# Substitutions in an antibody Fv against Nse1

The target is Nse1 (non-structural maintenance of chromosomes element 1) from Schizosaccharomyces pombe, a subunit of the Smc5/6 complex.

Target sequence: MEKERQDGLSDKHKFILQYIMCRTAGVDNEQVRELVQEQYGETATVEDVINELNNSLHNFDFKIKRVQDQLDGRLTLHFQNLSGDPVSQMATPYPPVQIELMRKIIEWIMKCDDYQYSLTTLQIQKLSRKEMGLAPSVIESHLHTFERDGWLRQREGIWTFTNHALAELDAYLHNEYESNLYECNACREIVIAGYVCDCGYCLHVYCCKHLAHVNCINCNTPWANATVIGRW

Starting Fv: VH: QVQLQQSGPRLVRPSQTLSLTCAISGDSVSDDSVAWSWIRQSPSRGLEWLGRTYYRSKWYDDYAVSVKSRITVNPDTSRNQFTLQLNSVTPEDTALYYCARDQGIAAAFLYYFDYWGQGTLVTVSS VL: QSALTQPASVSGSPGQSITISCTGTSSDVGGYNFVSWYQQHPDKAPKVLLYEVSNRPSGVSSRFSGSKSGNTASLTISGLQAEDQADYHCSSWTTSSTYVFGGGTKLTVL

Structure prediction before any mutation:
């Protein structure tokens, strides 16, 4: 009569899980919401389905994480492995020189002057020549690979982390770069695009806009006067 | 299925510390997508949010202004529970106390309580 | 004092629609869309009906709907049924990073 669910998940839950797992760079929350409503009906929510999946995944050190874009607030869902070293896991398919370059790019982004949390192609080329002896053409090839694989993004030659990279590197960045981090006071996530008040209160661009504050709630200084974090 | 099970004494004398425990099943107290709140209810005040604790790479807490000087909410990861301590209680602290799972720190800013404990009526009298 | 204002009671007959108001300030209901509504039957814990003004979690009847205008949020119950007789509470997140609740509304189904 009834097939017992050994992992506690229905066939519909397994379908949603597979959909998310197959999209390693993340999947748009709205796409998953439409799929959930098709499978479970109009009253079903992504939140309930993700909670049920995570309850089952918890015992295996896996998780589905919702990630909010720091600029426009767009939500994506990311399947994560919570065990092991995140940098080594994200860089596993790469030769040793690319792994070393990725670790250096992470360091250079996190230690940027002037709150930029981003590097130009030229800056990366100069730093990699100085610290690693790599030719500029080699760097361009490696940056293309990192962009293709969803670890870095660029706009007009300015490189920074993707939302996927921020999710995967979260523990690593907290452990290795604690003194270089800004965290959003609204959602407690790392800020690479946002504002920091002189008093230290910090918000993502989207969190500042969404909360509709003209002034910092901690010190009442206008957000228009705050230091900009990131180049966006 | 997430369930919250409360425990603690039902009678506390004035000036003492009220201490309640909320045990979690079906989720982890260190789940970094949610927060864990205490809410109380009395005929004179209705529902009143007291405070919360949550994990985002480290532990954070938020407390209602009215009780901020007297309240502590502590996680216990080894027992998968969280506790309320309310110091220096008075008869005005007599209420039905609830623990609840709080969606208010997750991405998307949902700000609601989806699972509640069964409630613990605490009387403060001599 | 910083509580949200709700009517103390509301009544309606089966099949009717009723609306319960929740009035706050620009620091809560008016400033954000973080209003939630809870139903509470006697001797039971509250149960969420709506979040983010109008969103229904899984398992909540479409007879419950929500809206907001300025500093006032509204819960509407259509097709009133005997089991809707309960207390109803509104809540909002605030600019002080806290939650506030309304005083509650007792719904009587005649």
């Amino acid at each position: 009569m009834e097939k017992e669910r050994q992992d506690g998940l229905s066939d519909k839950h397994k379908f949603i899980l597979q959909y998310i797992m197959c999209r390693t760079a993340g999947v748009d929350n709205e796409q998953v919401r439409e799929l959930v409503q098709e499978q479970y009906g109009e009253t079903a929510t992504v939140e309930d389905v993700i909670n049920e999946l995570n309850n089952s995944l918890h015992n295996f050190d896996f998780k589905i994480k919702r990630v909010q874009d720091q600029l426009d607030g767009r939500l994506t869902l990311h399947f994560q492995n919570l065990s092991g070293d995140p940098v080594s896991q994200m860089a596993t398919p790469y030769p040793p020189v690319q792994i070393e370059l990725m670790r250096k790019i992470i360091e250079w982004i996190m230690k940027c002057d002037d709150y930029q949390y981003s590097l130009t192609t030229l800056q990366i080329q100069k730093l990699s020549r100085k610290e690693m002896g790599l030719a500029p053409s080699v760097i361009e090839s490696h940056l293309h690979t990192f962009e293709r694989d969803g670890w870095l993004r660029q706009r007009e030659g300015i490189w920074t982390f993707t939302n996927h990279a921020l999710a995967e590197l979260d523990a690593y960045l907290h452990n290795e770069y604690e003194s270089n981090l800004y965290e959003c006071n609204a959602c407690r996530e790392i800020v690479i695009a946002g504002y920091v008040c002189d008093c230290g209160y910090c918000l993502h661009v989207y969190c500042c806009k969404h909360l509709a504050h003209v002034n910092c709630i901690n010190c009442n200084t206008p957000w228009a006067n705050a230091t900009v974090i990131g180049r966006w | 299925q997430v369930q919250l099970q409360q425990s603690g004494p039902r009678l506390v004398r004035p000036s003492q510390t009220l201490s309640l425990t909320c045990a979690i099943s079906g989720d982890s107290v260190s789940d970094d997508s949610v927060a864990w709140s205490w809410i109380r209810q009395s005929p004179s005040r209705g529902l009143e949010w007291l405070g919360r604790t949550y994990y985002r790479s480290k532990w954070y807490d938020d407390y209602a202004v009215s009780v901020k000087s007297r309240i502590t909410v502590n996680p216990d990861t080894s027992r998968n529970q969280f506790t309320l301590q309310l110091n220096s209680v008075t008869p005005e602290d007599t209420a039905l106390y609830y623990c609840a799972r709080d969606q208010g720190i997750a991405a998307a800013f949902l700000y609601y309580f989806d699972y509640w404990g069964q409630g613990t009526l605490v009387t403060v009298s001599s | 004092q910083s509580a949200l204002t709700q009517p103390a009671s509301v009544s309606g007959s089966p099949g009717q629609s009723i609306t319960i108001s929740c009035t706050g300030t620009s620091s809560d209901v008016g400033g954000y869309n973080f209003v939630s509504w809870y139903q509470q039957h006697p001797d039971k814990a509250p149960k969420v009906l709506l979040y983010e003004v109008s969103n229904r979690p899984s398992g909540v009847s479409s007879r419950f709907s929500g809206s907001k205008s300025g500093n006032t949020a509204s819960l509407t119950i259509s097709g009133l049924q005997a089991e809707d007789q309960a207390d109803y509470h509104c809540s909002s997140w605030t600019t002080s990073s806290t939650y506030v609740f309304g005083g509650g509304t007792k719904l009587t189904v005649l």

The site spans helical residues from E47 to H58, strand residues from K63 to L75, and helices and loops between D170 and I217. Target residues have no prefix, while H: and L: mark the antibody's heavy and light chains, each numbered sequentially. All structures and binding effects here are computed predictions, with no experimental measurement behind them.

## H:S57Y, H:A108Y and L:W93Y

Each mutant is compared with the parent, the best design so far. Initially, H:S57 hydrogen-bonds to D170 and H174, the H:A108 backbone bonds to Q68, and L:W93 has no stable target contact.

The prediction is essentially unchanged. H:Y57 rests on H174 and bonds to N175, while H:Y108 lies against R66 and L75 and bonds to the R66 backbone. These contacts may merely replace the lost hydrogen bonds. The parent stays.

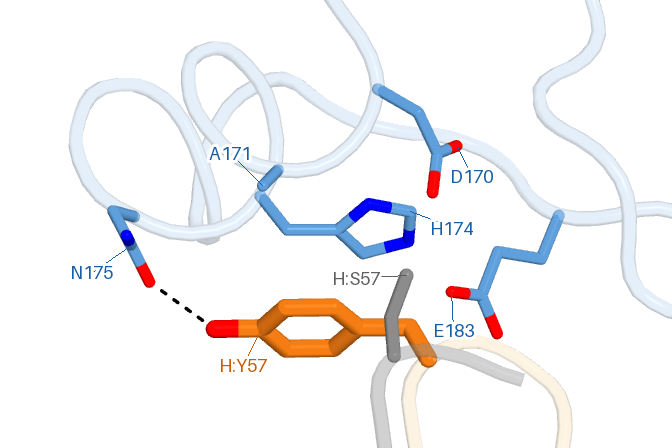
H:S57Y near D170, H174 and N175, with the old side chain gray, the new one orange and target residues blue. Each close-up shows one of several predicted models, with close polar atoms joined by dashes; only those that persist from model to model count as bonds in the text.

## L:W93Y and L:S97D

L:S97 grazes I217, and L:W93 makes no lasting contact.

This mutant ranks slightly worse and is dropped. L:D97 only brushes Y201 and I217, and L:Y93 remains unengaged. An unpaired charge beside largely nonpolar residues may carry a small cost.

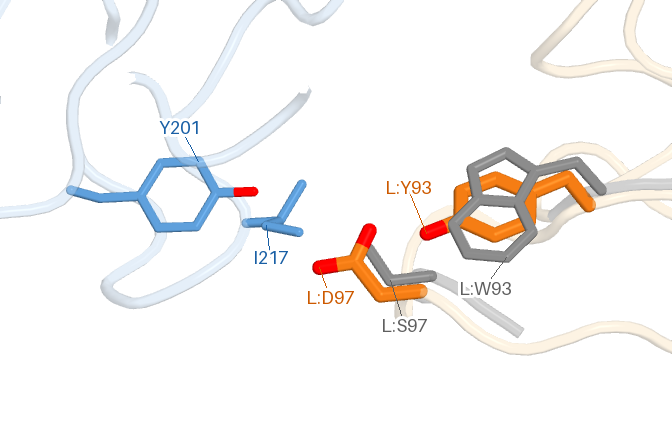
L:S97D and L:W93Y, shown with Y201 and I217.

## H:S57Y and L:W93Y

H:S57 bonds to D170 and H174 in the parent, whereas L:W93 has no steady partner.

The pair comes out level and is not kept. H:Y57 lies against H174 without either hydrogen bond, and L:Y93 adds no contact. The ring's larger surface may just offset the missing bonds.

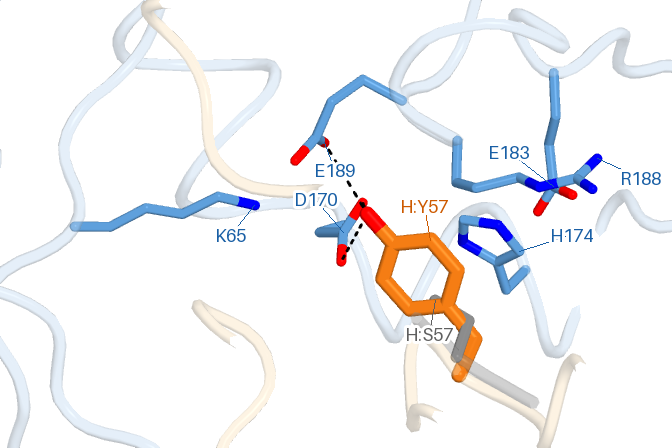
H:S57Y among K65, D170, H174, E183, R188 and E189.

## H:S33D, L:E52K and L:W93Y

H:S33, in CDR-H1, lightly touches K63. Neither light-chain residue holds a contact.

The predicted effect is neutral, so the parent stands. H:D33 forms salt bridges with K63 and K65, and H:D32 gains one with K65. Such pairs may repay little more than the cost of stripping water from their charges.

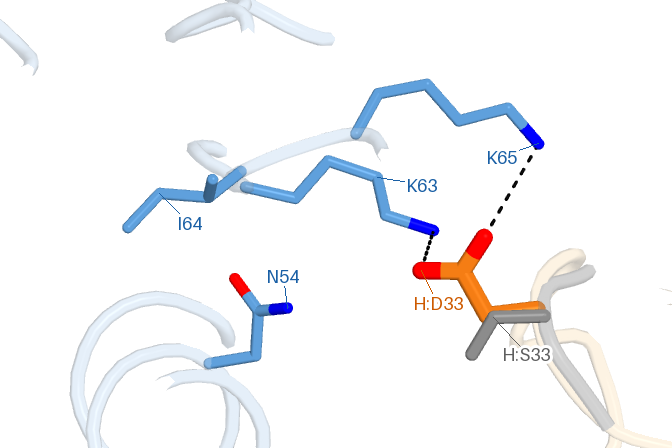
H:S33D beside N54, K63, I64 and K65.

## H:S28R, H:V34Y and L:W93Y

H:S28, also in CDR-H1, skims the target's H58. H:V34 and L:W93 lack steady contacts.

This mutant comes out ahead in the prediction and becomes the parent. H:R28 lies against H58, H:Y34 grazes E47, and L:Y93 still has no partner. The H:G26 backbone gains a bond to N51, and H:A107 settles against Q68. Arginine's longer reach plausibly helps, but no substitution can be credited alone.

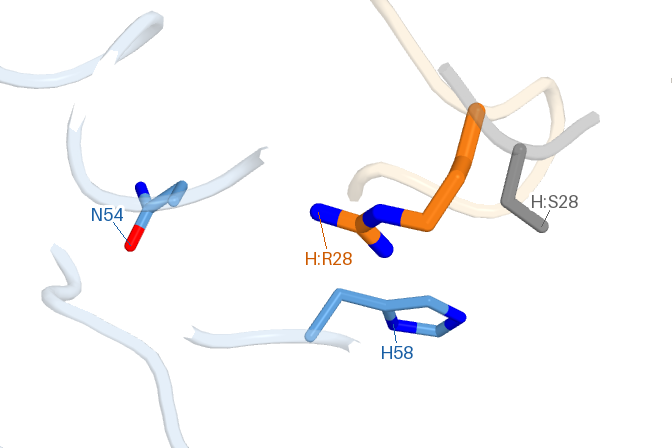
H:S28R with the target's N54 and H58.

## H:S33E, H:S57R, H:K58R and H:A108L

In this parent, H:S33 has no stable contact, and H:S57 bonds to D170 and rests on H174. H:K58 brushes E183, and H:A108 brushes Q68 and L75.

The ranking hardly moves, and the parent remains. H:E33 pairs with R66, H:L108 meets R66 and L75, and H:R58 is unengaged. H:R57 forms salt bridges with D170, E183 and E189 and bonds to H174 and the R188 backbone. Its proximity to positive K65, plus the lost H:G26–N51 and H:Y60–E183 bonds, may cancel these additions.

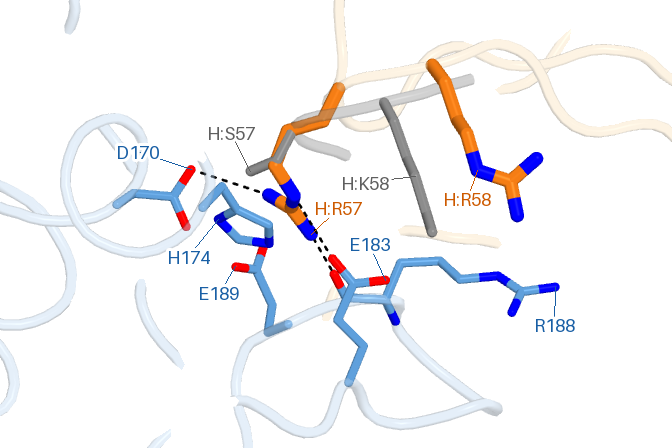
H:S57R and H:K58R near D170, H174, E183, R188 and E189.

## H:S33E and H:A108S

H:S33 lacks a steady partner, and H:A108, in CDR-H3, only skims Q68 and L75.

Neither gain nor loss is predicted, and the pair is set aside. H:E33 forms a salt bridge with R66, H:S108 grazes E47 and L75, and H:Y34 bonds to N51. This looks like an even trade, since the H:G26–N51, H:A107–Q68 and H:F109–Y206 contacts disappear.

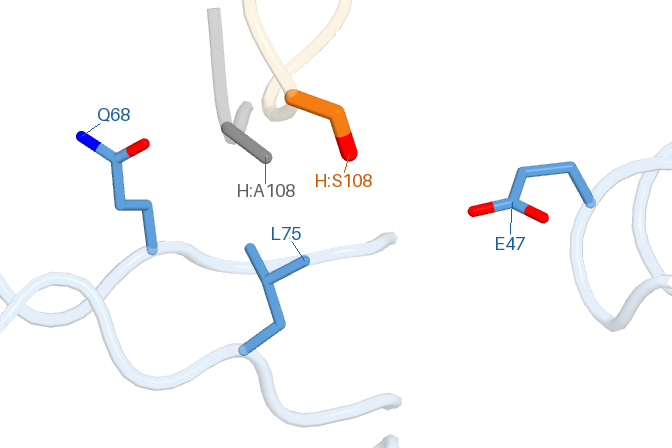
H:A108S beside E47, Q68 and L75.

## L:F34Y and L:Y93W

L:F34, in CDR-L1, lightly touches L211. L:Y93, which reverts here to tryptophan, has no lasting contact.

The predicted effect is negative, so both are rejected. L:Y34 and L:Y32 now lie against H210, and L:W93 brushes L211, but the H:G26–N51 bond is lost. The local contacts do not explain the decline, and either substitution could be responsible.

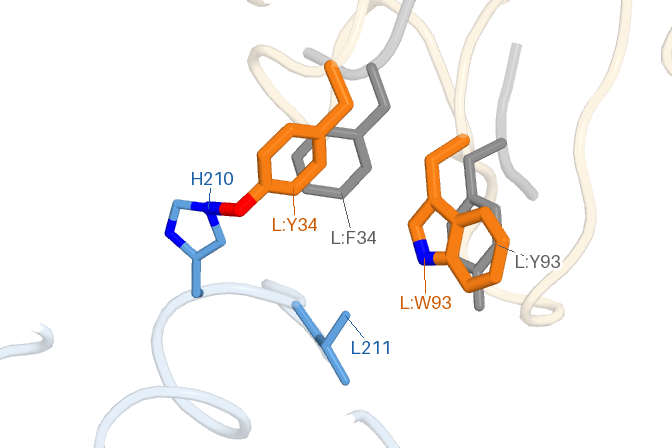
L:F34Y and L:Y93W with H210 and L211.

## H:A106T

H:A106, in CDR-H3, makes glancing contact with R66.

The mutant ranks alongside the parent, which is retained. Threonine finds no steady partner, so its added hydroxyl and methyl probably go unused.

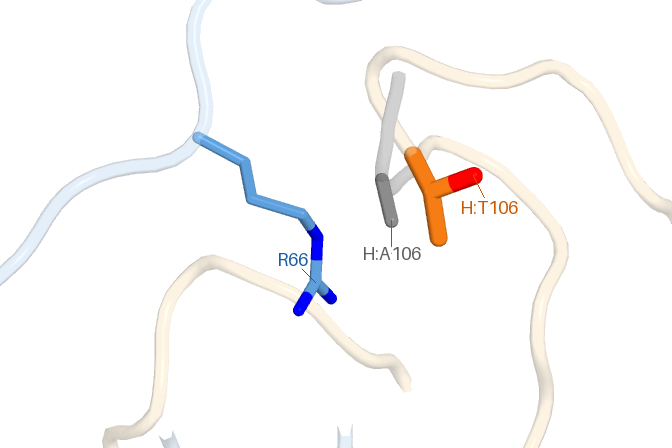
H:A106T shown with R66.

## H:S33E, H:S57R, H:K58R and H:A108S

H:S57 contacts D170 and H174, while H:S33 is unengaged. H:K58 grazes E183, and H:A108 grazes Q68 and L75.

A slight predicted gain makes this the parent. H:R57 forms salt bridges with D170 and E189 and bonds to H174 and the R188 backbone, though K65 is close and the H:Y60–E183 bond is lost. H:E33 and H:S108 touch the target only lightly, and H:R58 has no stable contact.

Because H:S33E with H:A108S is neutral, the CDR-H2 pair probably helps, most plausibly through H:R57. The otherwise identical H:L108 mutant is also neutral, hinting that serine fits slightly better in this setting.

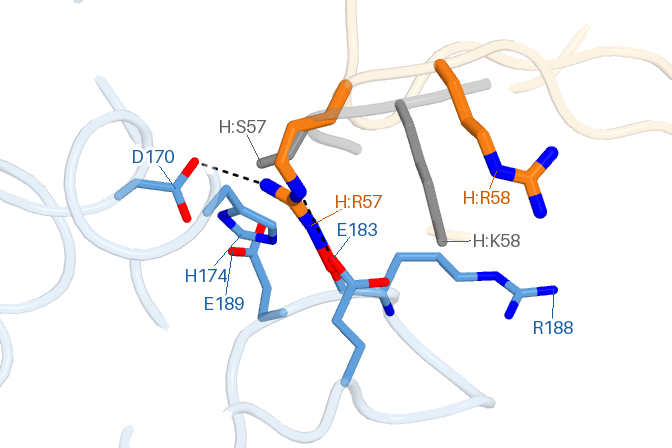
H:S57R and H:K58R among D170, H174, E183, R188 and E189.

## H:E33Y and H:A107P

H:E33 just reaches R66, and H:A107 rests against Q68.

The mutant ranks better, and both substitutions are carried forward. H:Y33 lies against E47 and R66, H:P107 meets L75, and H:A106 gains contact with C187. Proline may stiffen CDR-H3 while offering nonpolar surface to leucine, and tyrosine can cover the stems of charged side chains. Their contributions are not separated.

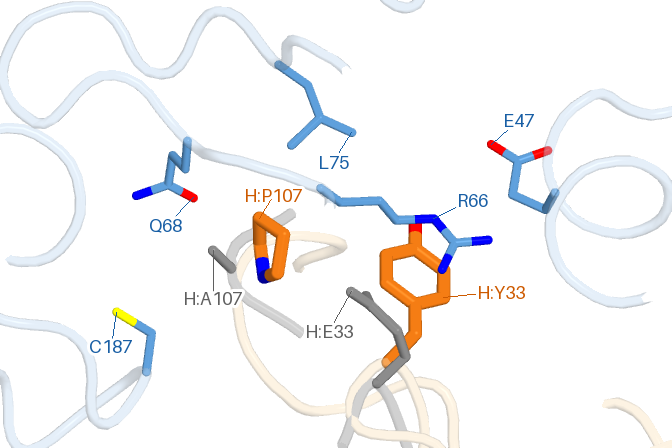
H:A107P and H:E33Y with E47, R66, Q68, L75 and C187.

## H:D31S, H:Y33E and L:R56K

H:D31 brushes N51, H:Y33 covers E47 and R66, and L:R56 has no steady contact.

The prediction is about even, leaving the parent in place. H:E33 pairs with R66, H:S31 and H:D27 bond to N51, and H:S108 bonds to R66, while H:F109 leaves Y206. Tyrosine at H:33 thus appears replaceable, although the new bonds may mask its loss.

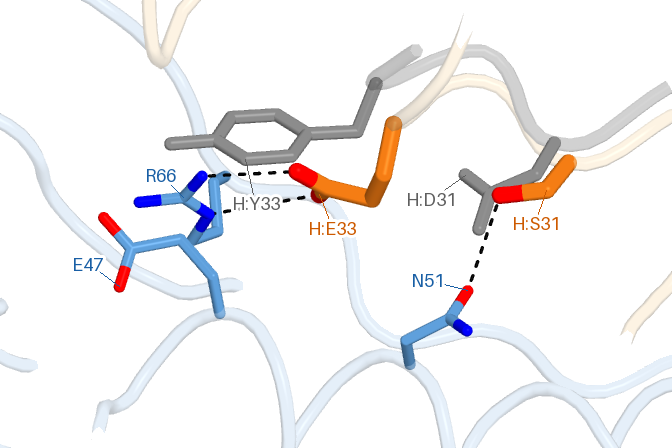
H:Y33E and H:D31S near E47, N51 and R66.

## H:R57L

In the current parent, H:R57 sits near K65, forms salt bridges with D170, E183 and E189, and bonds to H174 and the R188 backbone.

The predicted loss is large, and arginine stays. Leucine lies against D170, A171 and H174 but makes none of those polar interactions. Despite some new contacts elsewhere, H:G26 and H:R28 also lose their bonds to N55. The likely cause is a nonpolar side chain covering an acidic patch without compensating its charge.

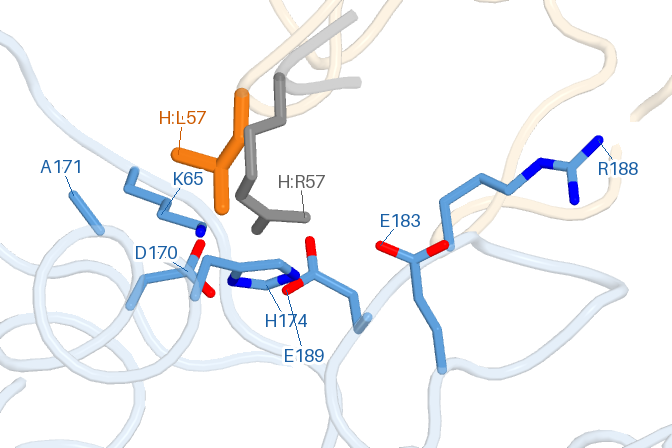
H:R57L among K65, D170, A171, H174, E183, R188 and E189.

## H:R58N

H:R58, in CDR-H2, only skims E183.

The ranking is about the same, and the substitution is not adopted. Asparagine makes no lasting contact, suggesting that positive charge matters little at this position.

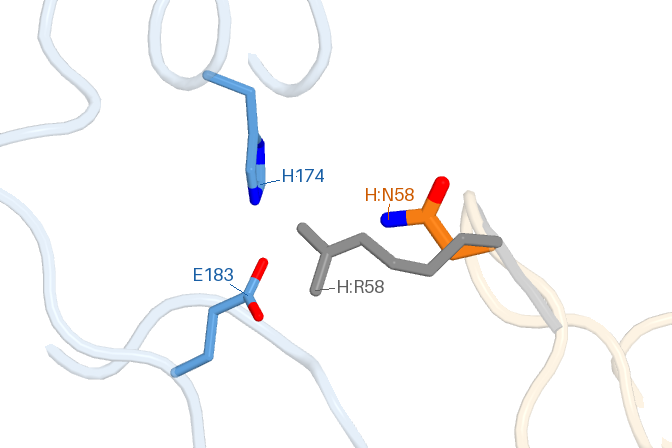
H:R58N shown with H174 and E183.

## The resulting design and the site's preferences

The best design carries H:S28R, H:S33Y, H:V34Y, H:S57R, H:K58R, H:A107P, H:A108S and L:W93Y. It ranks far better than the start, and its interface is predicted with confidence.

Final Fv: VH: QVQLQQSGPRLVRPSQTLSLTCAISGDRVSDDYYAWSWIRQSPSRGLEWLGRTYYRRRWYDDYAVSVKSRITVNPDTSRNQFTLQLNSVTPEDTALYYCARDQGIAPSFLYYFDYWGQGTLVTVSS VL: QSALTQPASVSGSPGQSITISCTGTSSDVGGYNFVSWYQQHPDKAPKVLLYEVSNRPSGVSSRFSGSKSGNTASLTISGLQAEDQADYHCSSYTTSSTYVFGGGTKLTVL

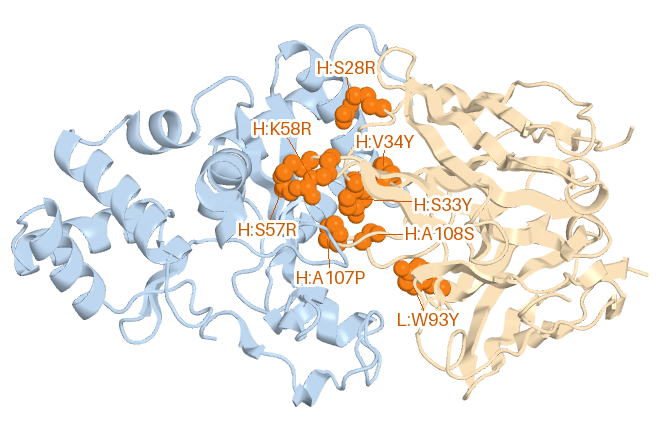
The final complex, with Nse1 pale blue, the Fv pale orange and side chains that differ from the start as orange spheres.

The predictions most clearly favor arginine at H:57, reaching D170, E183 and E189. Nearby, the unchanged H:Y54, H:R56 and H:Y60 engage R188. In CDR-H1, the favored design places a long polar side chain, H:R28, against N55 and H58, an acid, H:D32, beside K63, and a ring, H:Y33, over E47 and R66.

Nonpolar and aromatic side chains carry much of the remaining modelled interface: H:P107 on L75, H:F109 on Y206, C207 and L211, and H:Y111, L:Y32 and L:F34 around L211. Support for H:R28, H:Y33 and H:P107 comes only from combined substitutions.

Above all, the predictions disfavor leucine at H:57. They also count against L:F34Y combined with L:Y93W and, slightly, L:S97D combined with L:W93Y. Mutants that add salt bridges at H:33 or bulk at H:108 show no predicted advantage, so extra contacts alone are a poor reason to keep a substitution.